# Side-chain choices in a minibinder against TsaE

The target is the tRNA threonylcarbamoyladenosine biosynthesis protein TsaE from Chlorobiales.

Target sequence: MKELFSRSVEQTREYARQFASGLQAGDVVCLNGDLGAGKTEFMRGITQVFDCEEQLSSPTFSIFNIYHGSLRGSPVDLHHFDLYRIEREEELEAIGYAEYLCGPFIAVVEWAEKFPGLLPAQAKKVFIEAAGEHERRIVIDAP

Starting binder sequence: YREELRKLLIKLSDLQADLFNLFFEPRDIKDKVPPGSEDSKELQEMADLVKNAFFAVSEMVKIARRMLQ

Folding the sequences together gives this model.
Amino acid sequence: MKELFSRSVEQTREYARQFASGLQAGDVVCLNGDLGAGKTEFMRGITQVFDCEEQLSSPTFSIFNIYHGSLRGSPVDLHHFDLYRIEREEELEAIGYAEYLCGPFIAVVEWAEKFPGLLPAQAKKVFIEAAGEHERRIVIDAP
Amino acid sequence: YREELRKLLIKLSDLQADLFNLFFEPRDIKDKVPPGSEDSKELQEMADLVKNAFFAVSEMVKIARRMLQ
């Protein structure tokens, strides 16, 4: 477990880039935090490492996005889930959501704590909370 | 031909994600119509059809990945 303190949007993105540089296909990342906590800036840092920042959607009704990127010179897809608007676990089960978390891609799931029973045990957990106007506390619990 | 197949896989993957998201859109509309109404039934039918399309595209993605191994 690693605790980081960010003093700016750019520092939050830098920490995200450092974290993402160690990812590999098959990894699942839970990106937790309240609205406005800085998850979008952390996600942007991740997409910068995957060279797919331009694919990151801005406003979102989207629950599932696939970004086509690369990591360490190899093509890799990033599966981005935002479960904020999902009301019932059964809706995700009906469409087979769990099969799109683990595979030859990397998955990042926002609001994953809403349905903890759907997460693999080896998921890497990132928690972000506001610690001031431009300050963030970031906790990374990666097995 | 392997490069063409890789481009097809990208297109299928994008479609797969779109259908995943589309599966939830009739629900958002259903929240604005009376439960049990004809409109509610037709919206449910659309969601079911989108789900079937999603599974079909998902199978195509699996086939393409297998061919590229």
């Amino acid at each position: 477990m690693k605790e980081l303190f960010s003093r700016s949007v750019e520092q939050t993105r830098e920490y995200a880039r450092q974290f993402a540089s160690g990812l590999q296909a098959g990894d699942v990342v839970c990106l937790n935090g309240d609205l406005g906590a800085g998850k979008t800036e952390f996600m942007r840092g991740i997409t910068q490492v995957f060279d797919c920042e331009e694919q990151l959607s801005s406003p979102t009704f989207s629950i599932f996005n696939i970004y086509h990127g690369s990591l360490r010179g190899s093509p890799v897809d990033l599966h981005h889930f935002d479960l904020y608007r999902i009301e019932r676990e059964e809706e995700l089960e009906a469409i087979g959501y769990a099969e799109y978390l683990c595979g030859p891609f990397i998955a990042v799931v926002e609001w994953a704590e809403k349905f903890p029973g759907l997460l693999p045990a080896q998921a890497k957990k990132v928690f972000i909370e506001a610690a001031g106007e431009h300050e963030r506390r970031i906790v990374i619990d990666a097995p | 031909y392997r490069e063409e197949l890789r481009k097809l896989l990208i297109k299928l993957s994008d479609l797969q994600a779109d259908l995943f998201n589309l599966f939830f859109e009739p629900r958002d509309i259903k929240d604005k119509v009376p439960p049990g109404s004809e409109d509610s039934k037709e919206l449910q039918e659309m969601a079911d059809l989108v789900k079937n399309a999603f599974f079909a595209v998902s199978e195509m993605v699996k086939i393409a990945r297998r061919m590229l191994q």

All structures and binding outcomes here are computed predictions, not measurements.

1. F20V shrinks Phe20 on the binder's first helix, whose ring lies against target Ile63, Phe64, Phe81 and Ile95. Placed in the parent (the best design so far, here the starting sequence), the mutation is predicted to be unfavorable to binding and is dropped. Valine reaches only Phe64 and Ile95, and several other contacts rearrange. It is probably too short to fill this hydrophobic patch.

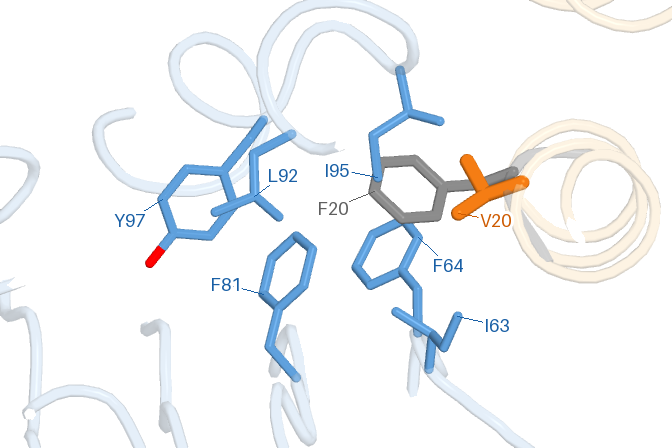
F20V beside target Ile63, Phe64, Phe81 and Ile95, with the old side chain in gray, the new one in orange and target residues in blue. In every panel, a dashed line is a polar contact in that particular model; the text follows the consensus of the predictions, so the two can differ.

2. F55K puts a charged residue on the binder's second helix, where Phe55 rests against target Ile95. The variant is predicted to bind about as strongly as the parent, which stays in place. Lysine only grazes Ile95, but binder Lys51 now meets target Ala94 and hydrogen bonds to its backbone. The ring may contribute little, or Lys51 may make up the difference.

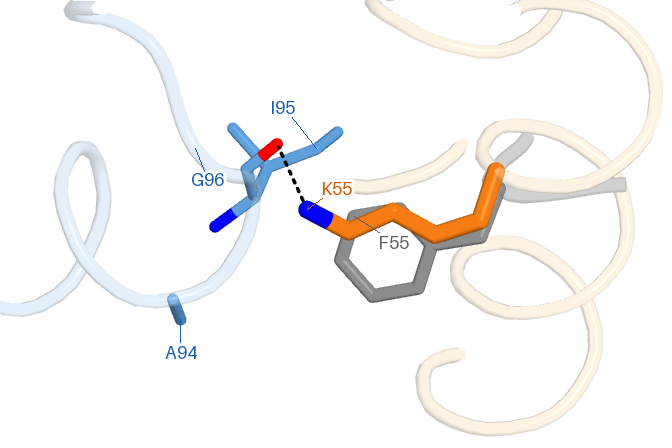
F55K with target Ala94, Ile95 and Gly96.

3. N21F replaces binder Asn21, which touches target Ser62 and hydrogen bonds to the backbone of Ile63 and Phe64. Under this mutation, predicted affinity falls steeply, and asparagine stays. The variant cannot be placed reliably on the target, so its contacts are uncertain. A phenyl ring cannot reproduce the amide's hydrogen bonds, which is a likely cause.

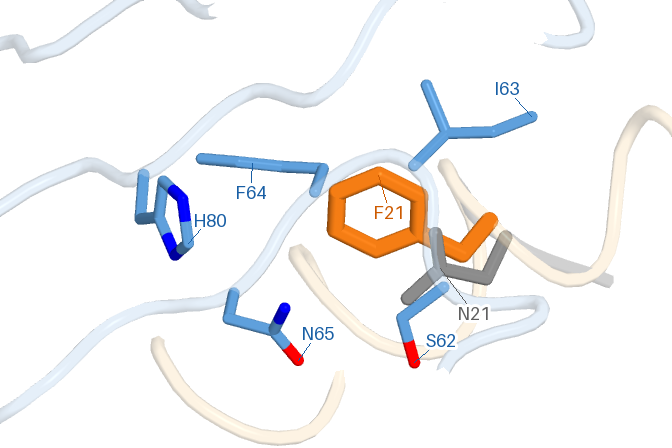
N21F laid onto the parent's pose, near target Ser62, Ile63 and Phe64.

4. F20L puts leucine in place of the binder ring that meets target Ile63, Phe64, Phe81 and Ile95. Computationally, this binder compares unfavorably with the parent and is set aside. Like valine, leucine keeps Phe64 and Ile95 but loses Ile63 and Phe81. Being hydrophobic is apparently not enough here, and the patch seems to need the breadth of a ring.

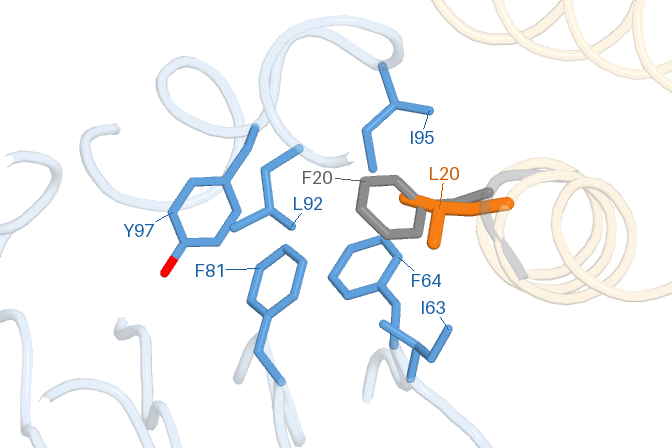
F20L among target Ile63, Phe64, Phe81 and Ile95.

5. F55I swaps binder Phe55, which leans on target Ile95, for a branched aliphatic residue. In the parent, the mutation seems inconsequential for predicted binding and is not kept. Isoleucine makes no lasting contact with the target, while binder Lys51 again hydrogen bonds to the backbone of target Ala94. Together with F55K, this suggests that the ring at position 55 is dispensable.

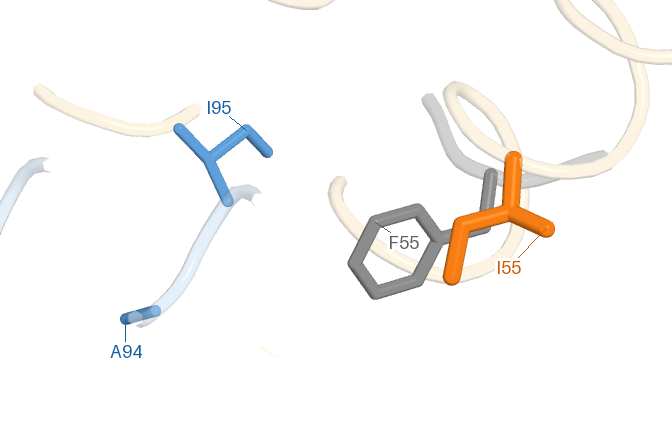
F55I near target Ala94 and Ile95.

6. R27H changes binder Arg27, which lies along target Glu91 and forms a salt bridge with it, but also sits near the positive charge of target Arg85. The variant is expected to bind about as strongly as the parent, so arginine remains. Histidine still touches Glu91, without the salt bridge or the like-charge pairing, and those changes may offset each other. Binder Phe20 and Asn21 also lose touch with target Ile63 and Ser62, respectively.

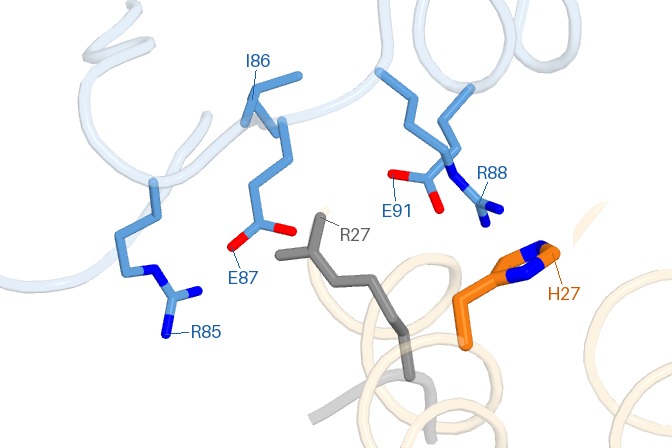
R27H with target Arg85, Glu87, Arg88 and Glu91.

7. R65F places a ring on the binder's second helix, where Arg65 rests on Pro104 in a target loop. Predicted affinity hardly moves, and the parent is unchanged. Phenylalanine rests on the same proline, which seems to accept either an aromatic face or the hydrocarbon stem of arginine.

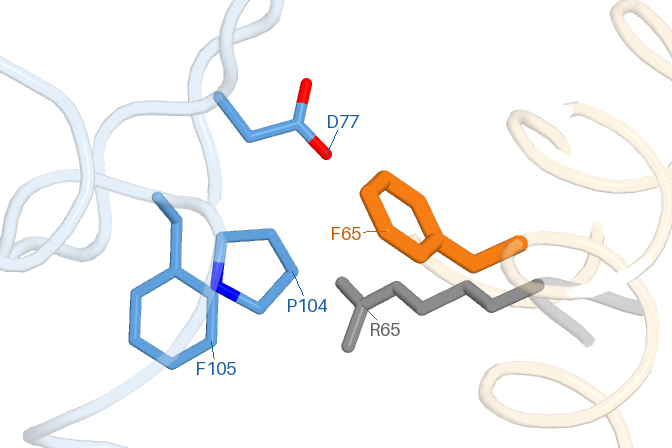
R65F beside target Asp77, Pro104 and Phe105.

8. R27L gives the binder a nonpolar residue in place of Arg27, the salt-bridge partner of target Glu91 and neighbor of target Arg85. Computed binding compares favorably with the parent, and this variant becomes the new parent. Leucine stays against Glu91, and binder Asp31 gains a salt bridge with target Arg88. Relief of repulsion may help, but histidine offers that too without a gain, so leucine's packing or the new bridge probably matters as well.

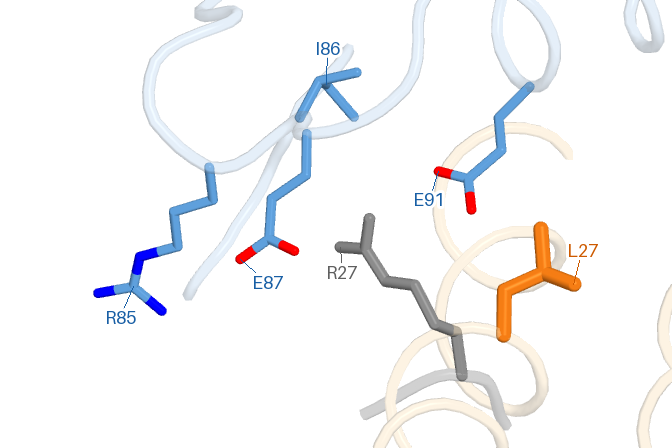
R27L with target Arg85, Ile86, Glu87 and Glu91.

9. F54W enlarges binder Phe54, which contacts target Ile95 and Tyr100. Placed in the parent, the mutation appears unfavorable to predicted binding and is dropped. Tryptophan keeps both partners and adds target Gly96, and binder Gln16 and Phe24 gain contacts too. However, binder Phe55 leaves target Ile95, and binder Arg65 leaves target Pro104. The larger ring may unsettle the second helix at a cost the new contacts do not repay.

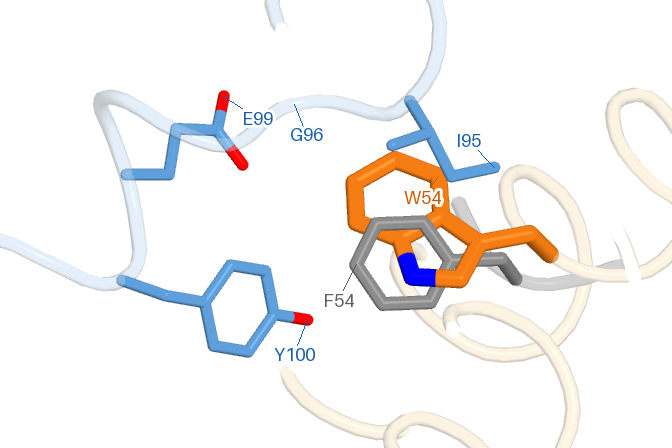
F54W against target Ile95, Gly96 and Tyr100.

10. L9Y alters Leu9, early in the binder's first helix, which has no consistent contact with the target. The variant is predicted to bind more strongly than the parent and takes its place. Tyrosine lies against target Asp77 and hydrogen bonds to it, while binder Arg65 gives up a salt bridge to that residue. Salt bridges also appear from binder Asp28 to target Arg85 and from binder Lys62 to target Glu99. Tyrosine's length and hydroxyl likely let it engage a carboxylate that leucine cannot use.

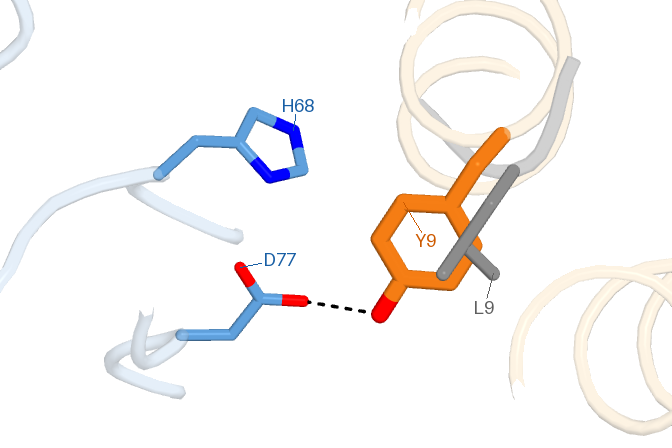
L9Y near target His68 and Asp77.

11. Q16M replaces binder Gln16, which in this parent only brushes target Ile66 and Tyr100. Under Q16M, modelled affinity moves upward, and the mutation is carried forward. Methionine settles against Tyr100. Its flexible, nonpolar chain probably suits the aromatic ring better than an amide, which is costly to take out of water.

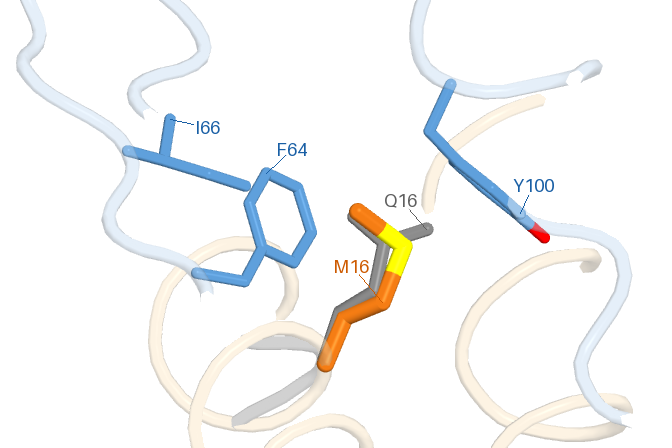
Q16M with target Phe64, Ile66 and Tyr100.

12. F24L trims binder Phe24, which spans target Ile63, Ile86 and Glu91. Computationally, the variant binds less well than the parent, so the ring stays. Leucine holds Ile63 and Glu91 but misses Ile86. Binder Phe20 also loses target Tyr97, and binder Leu27 loses target Glu91. The ring seems both to reach farther and to help seat its neighbors.

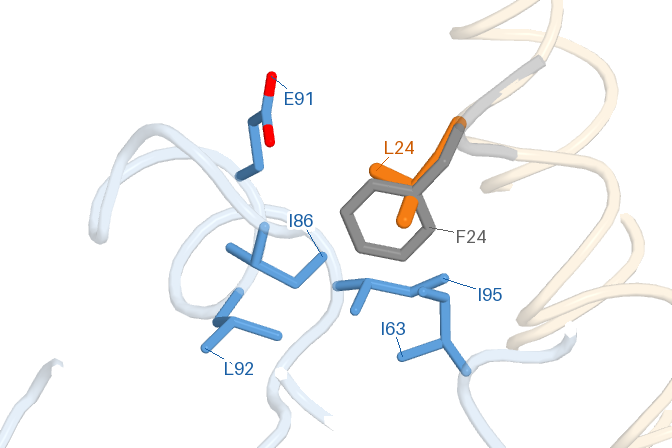
F24L among target Ile63, Ile86 and Glu91.

13. N21F is now made in the current parent, where binder Asn21 touches target Ser62 and Phe64 and hydrogen bonds to the backbone of Ile63 and Phe64. The mutation is predicted to be highly unfavorable to binding and is discarded. The ring lies against target Phe61, Ser62 and Ile63, but the hydrogen bonds are gone. Packing appears to be a poor substitute for satisfying these polar backbone groups.

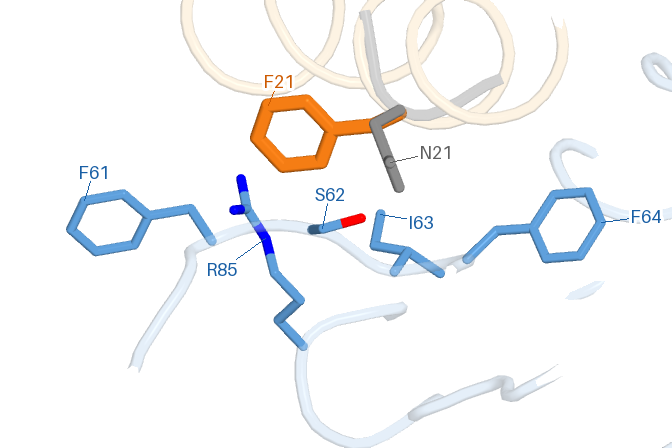
N21F beside target Phe61, Ser62, Ile63 and Phe64.

14. A17L adds bulk at binder Ala17, whose methyl group meets Phe64 and Ile66 on a target strand. The variant is expected to bind far less strongly than the parent and is not kept. Leucine touches both residues and target Asn65. Meanwhile, binder Asp14 loses its hydrogen bond to target His68, and binder Phe20 and Asn21 lose their packing against target Phe81 and Phe64, respectively. Leucine may wedge the helix away from the strand.

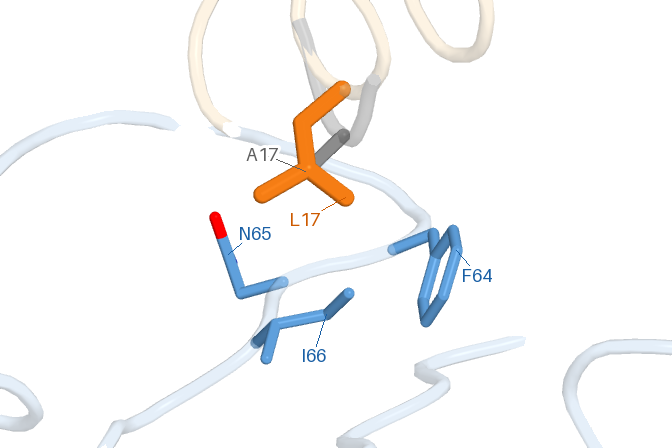
A17L facing target Phe64, Asn65 and Ile66.

15. R6P introduces proline near the binder's N-terminus, where Arg6 touches target Pro75. Predicted affinity stays about level, and the parent stands. Proline has no stable target partner, which suggests that the original contact is worth little. Although proline usually disrupts helices, it may be tolerated this close to the end of one.

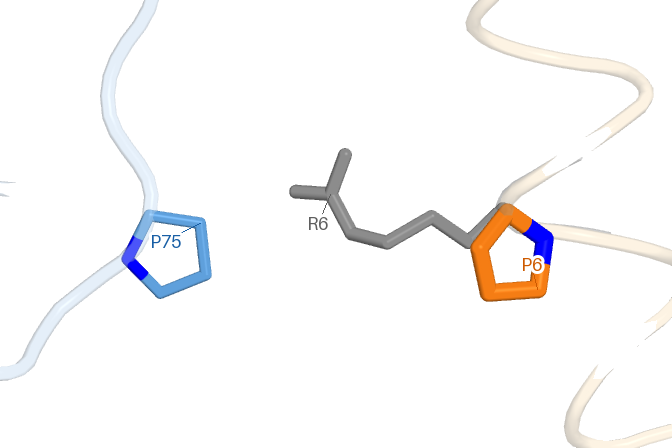
R6P near target Pro75.

16. A17Q puts a long polar side chain where binder Ala17 meets target Phe64 and Ile66. Computed binding is comparable to the parent's, and alanine is retained. Glutamine leaves Phe64, contacts target Asn65 and Ile66, and hydrogen bonds to the Ile66 backbone, while binder Phe20 loses target Tyr97. Size alone therefore cannot explain the leucine result. Glutamine's slimmer stem and backbone bond may let it fit where leucine's fork does not.

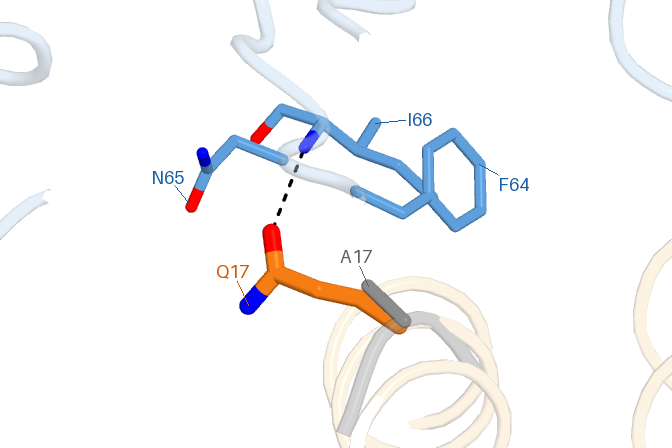
A17Q facing target Phe64, Asn65 and Ile66.

17. F23Y adds a hydroxyl to binder Phe23, which sits against target Ile95. In the parent, the mutation seems to matter little for predicted binding and is left out. The ring keeps its partner, and the hydroxyl finds no hydrogen bond on the target, perhaps because it faces water. Binder Lys51 gains contact with target Ile95, while binder Asp28 loses its salt bridge to target Arg85.

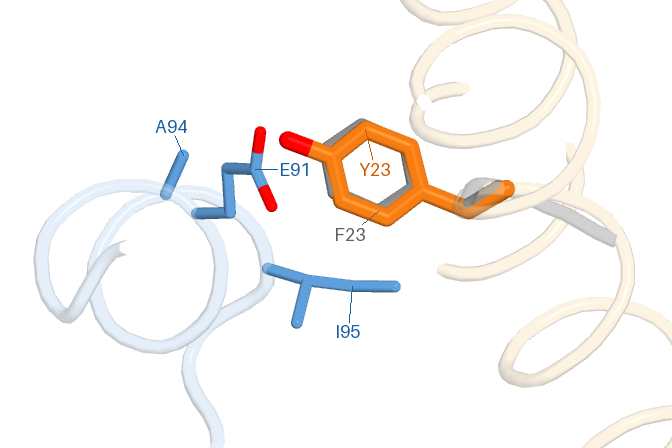
F23Y with target Glu91, Ala94 and Ile95.

18. R65F is made in the current parent, where binder Arg65 still lies against target Pro104. The variant is predicted to bind about as strongly as the parent and is not adopted. Phenylalanine preserves the proline contact, and binder Asn21 slips off target Ser62. As before, charge at position 65 appears unnecessary.

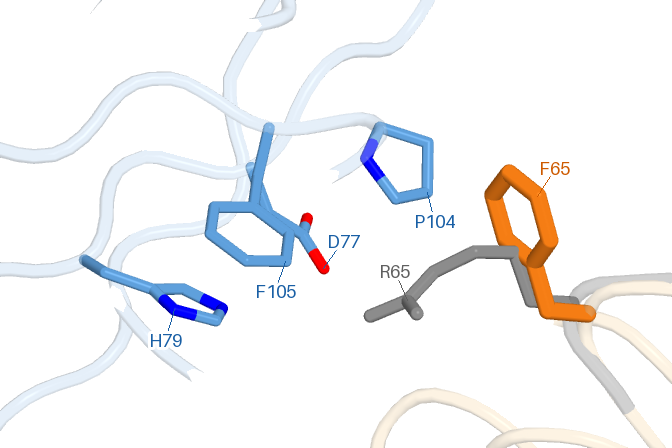
R65F beside target Asp77, His79, Pro104 and Phe105.

The best design in the series combines L9Y, Q16M and R27L. Its interface is modelled with confidence, and it is predicted to bind far better than the starting sequence.

Final binder sequence: YREELRKLYIKLSDLMADLFNLFFEPLDIKDKVPPGSEDSKELQEMADLVKNAFFAVSEMVKIARRMLQ

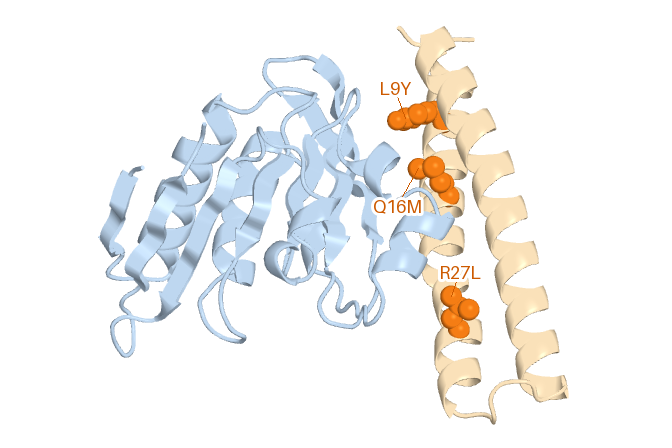
The final complex, with the target in pale blue, the binder in pale orange and the side chains changed by L9Y, Q16M and R27L as orange spheres.

Against this target, the predictions favor an interface carried by the middle of the binder's first helix. Phenylalanine at position 20 covers target Phe64, Phe81, Ile95 and Tyr97, and another at 24 reaches target Ile63 and Ile86. Between them, binder Asn21 supplies an amide for the target backbone. Position 17 takes alanine or glutamine. On the second helix, position 54 does better with phenylalanine than with tryptophan against target Ile95 and Tyr100.

Around that core, the predictions favor binder Tyr9 to hydrogen bond with target Asp77, binder Met16 to cover target Tyr100, and binder Leu27 to lie along target Glu91. Binder positions 6, 23, 55 and 65 tolerate the substitutions tried, with no clear gain. The changes the predictions advise against are smaller aliphatic residues at 20 or 24, tryptophan at 54 and, most of all, leucine at 17 or phenylalanine in place of Asn21.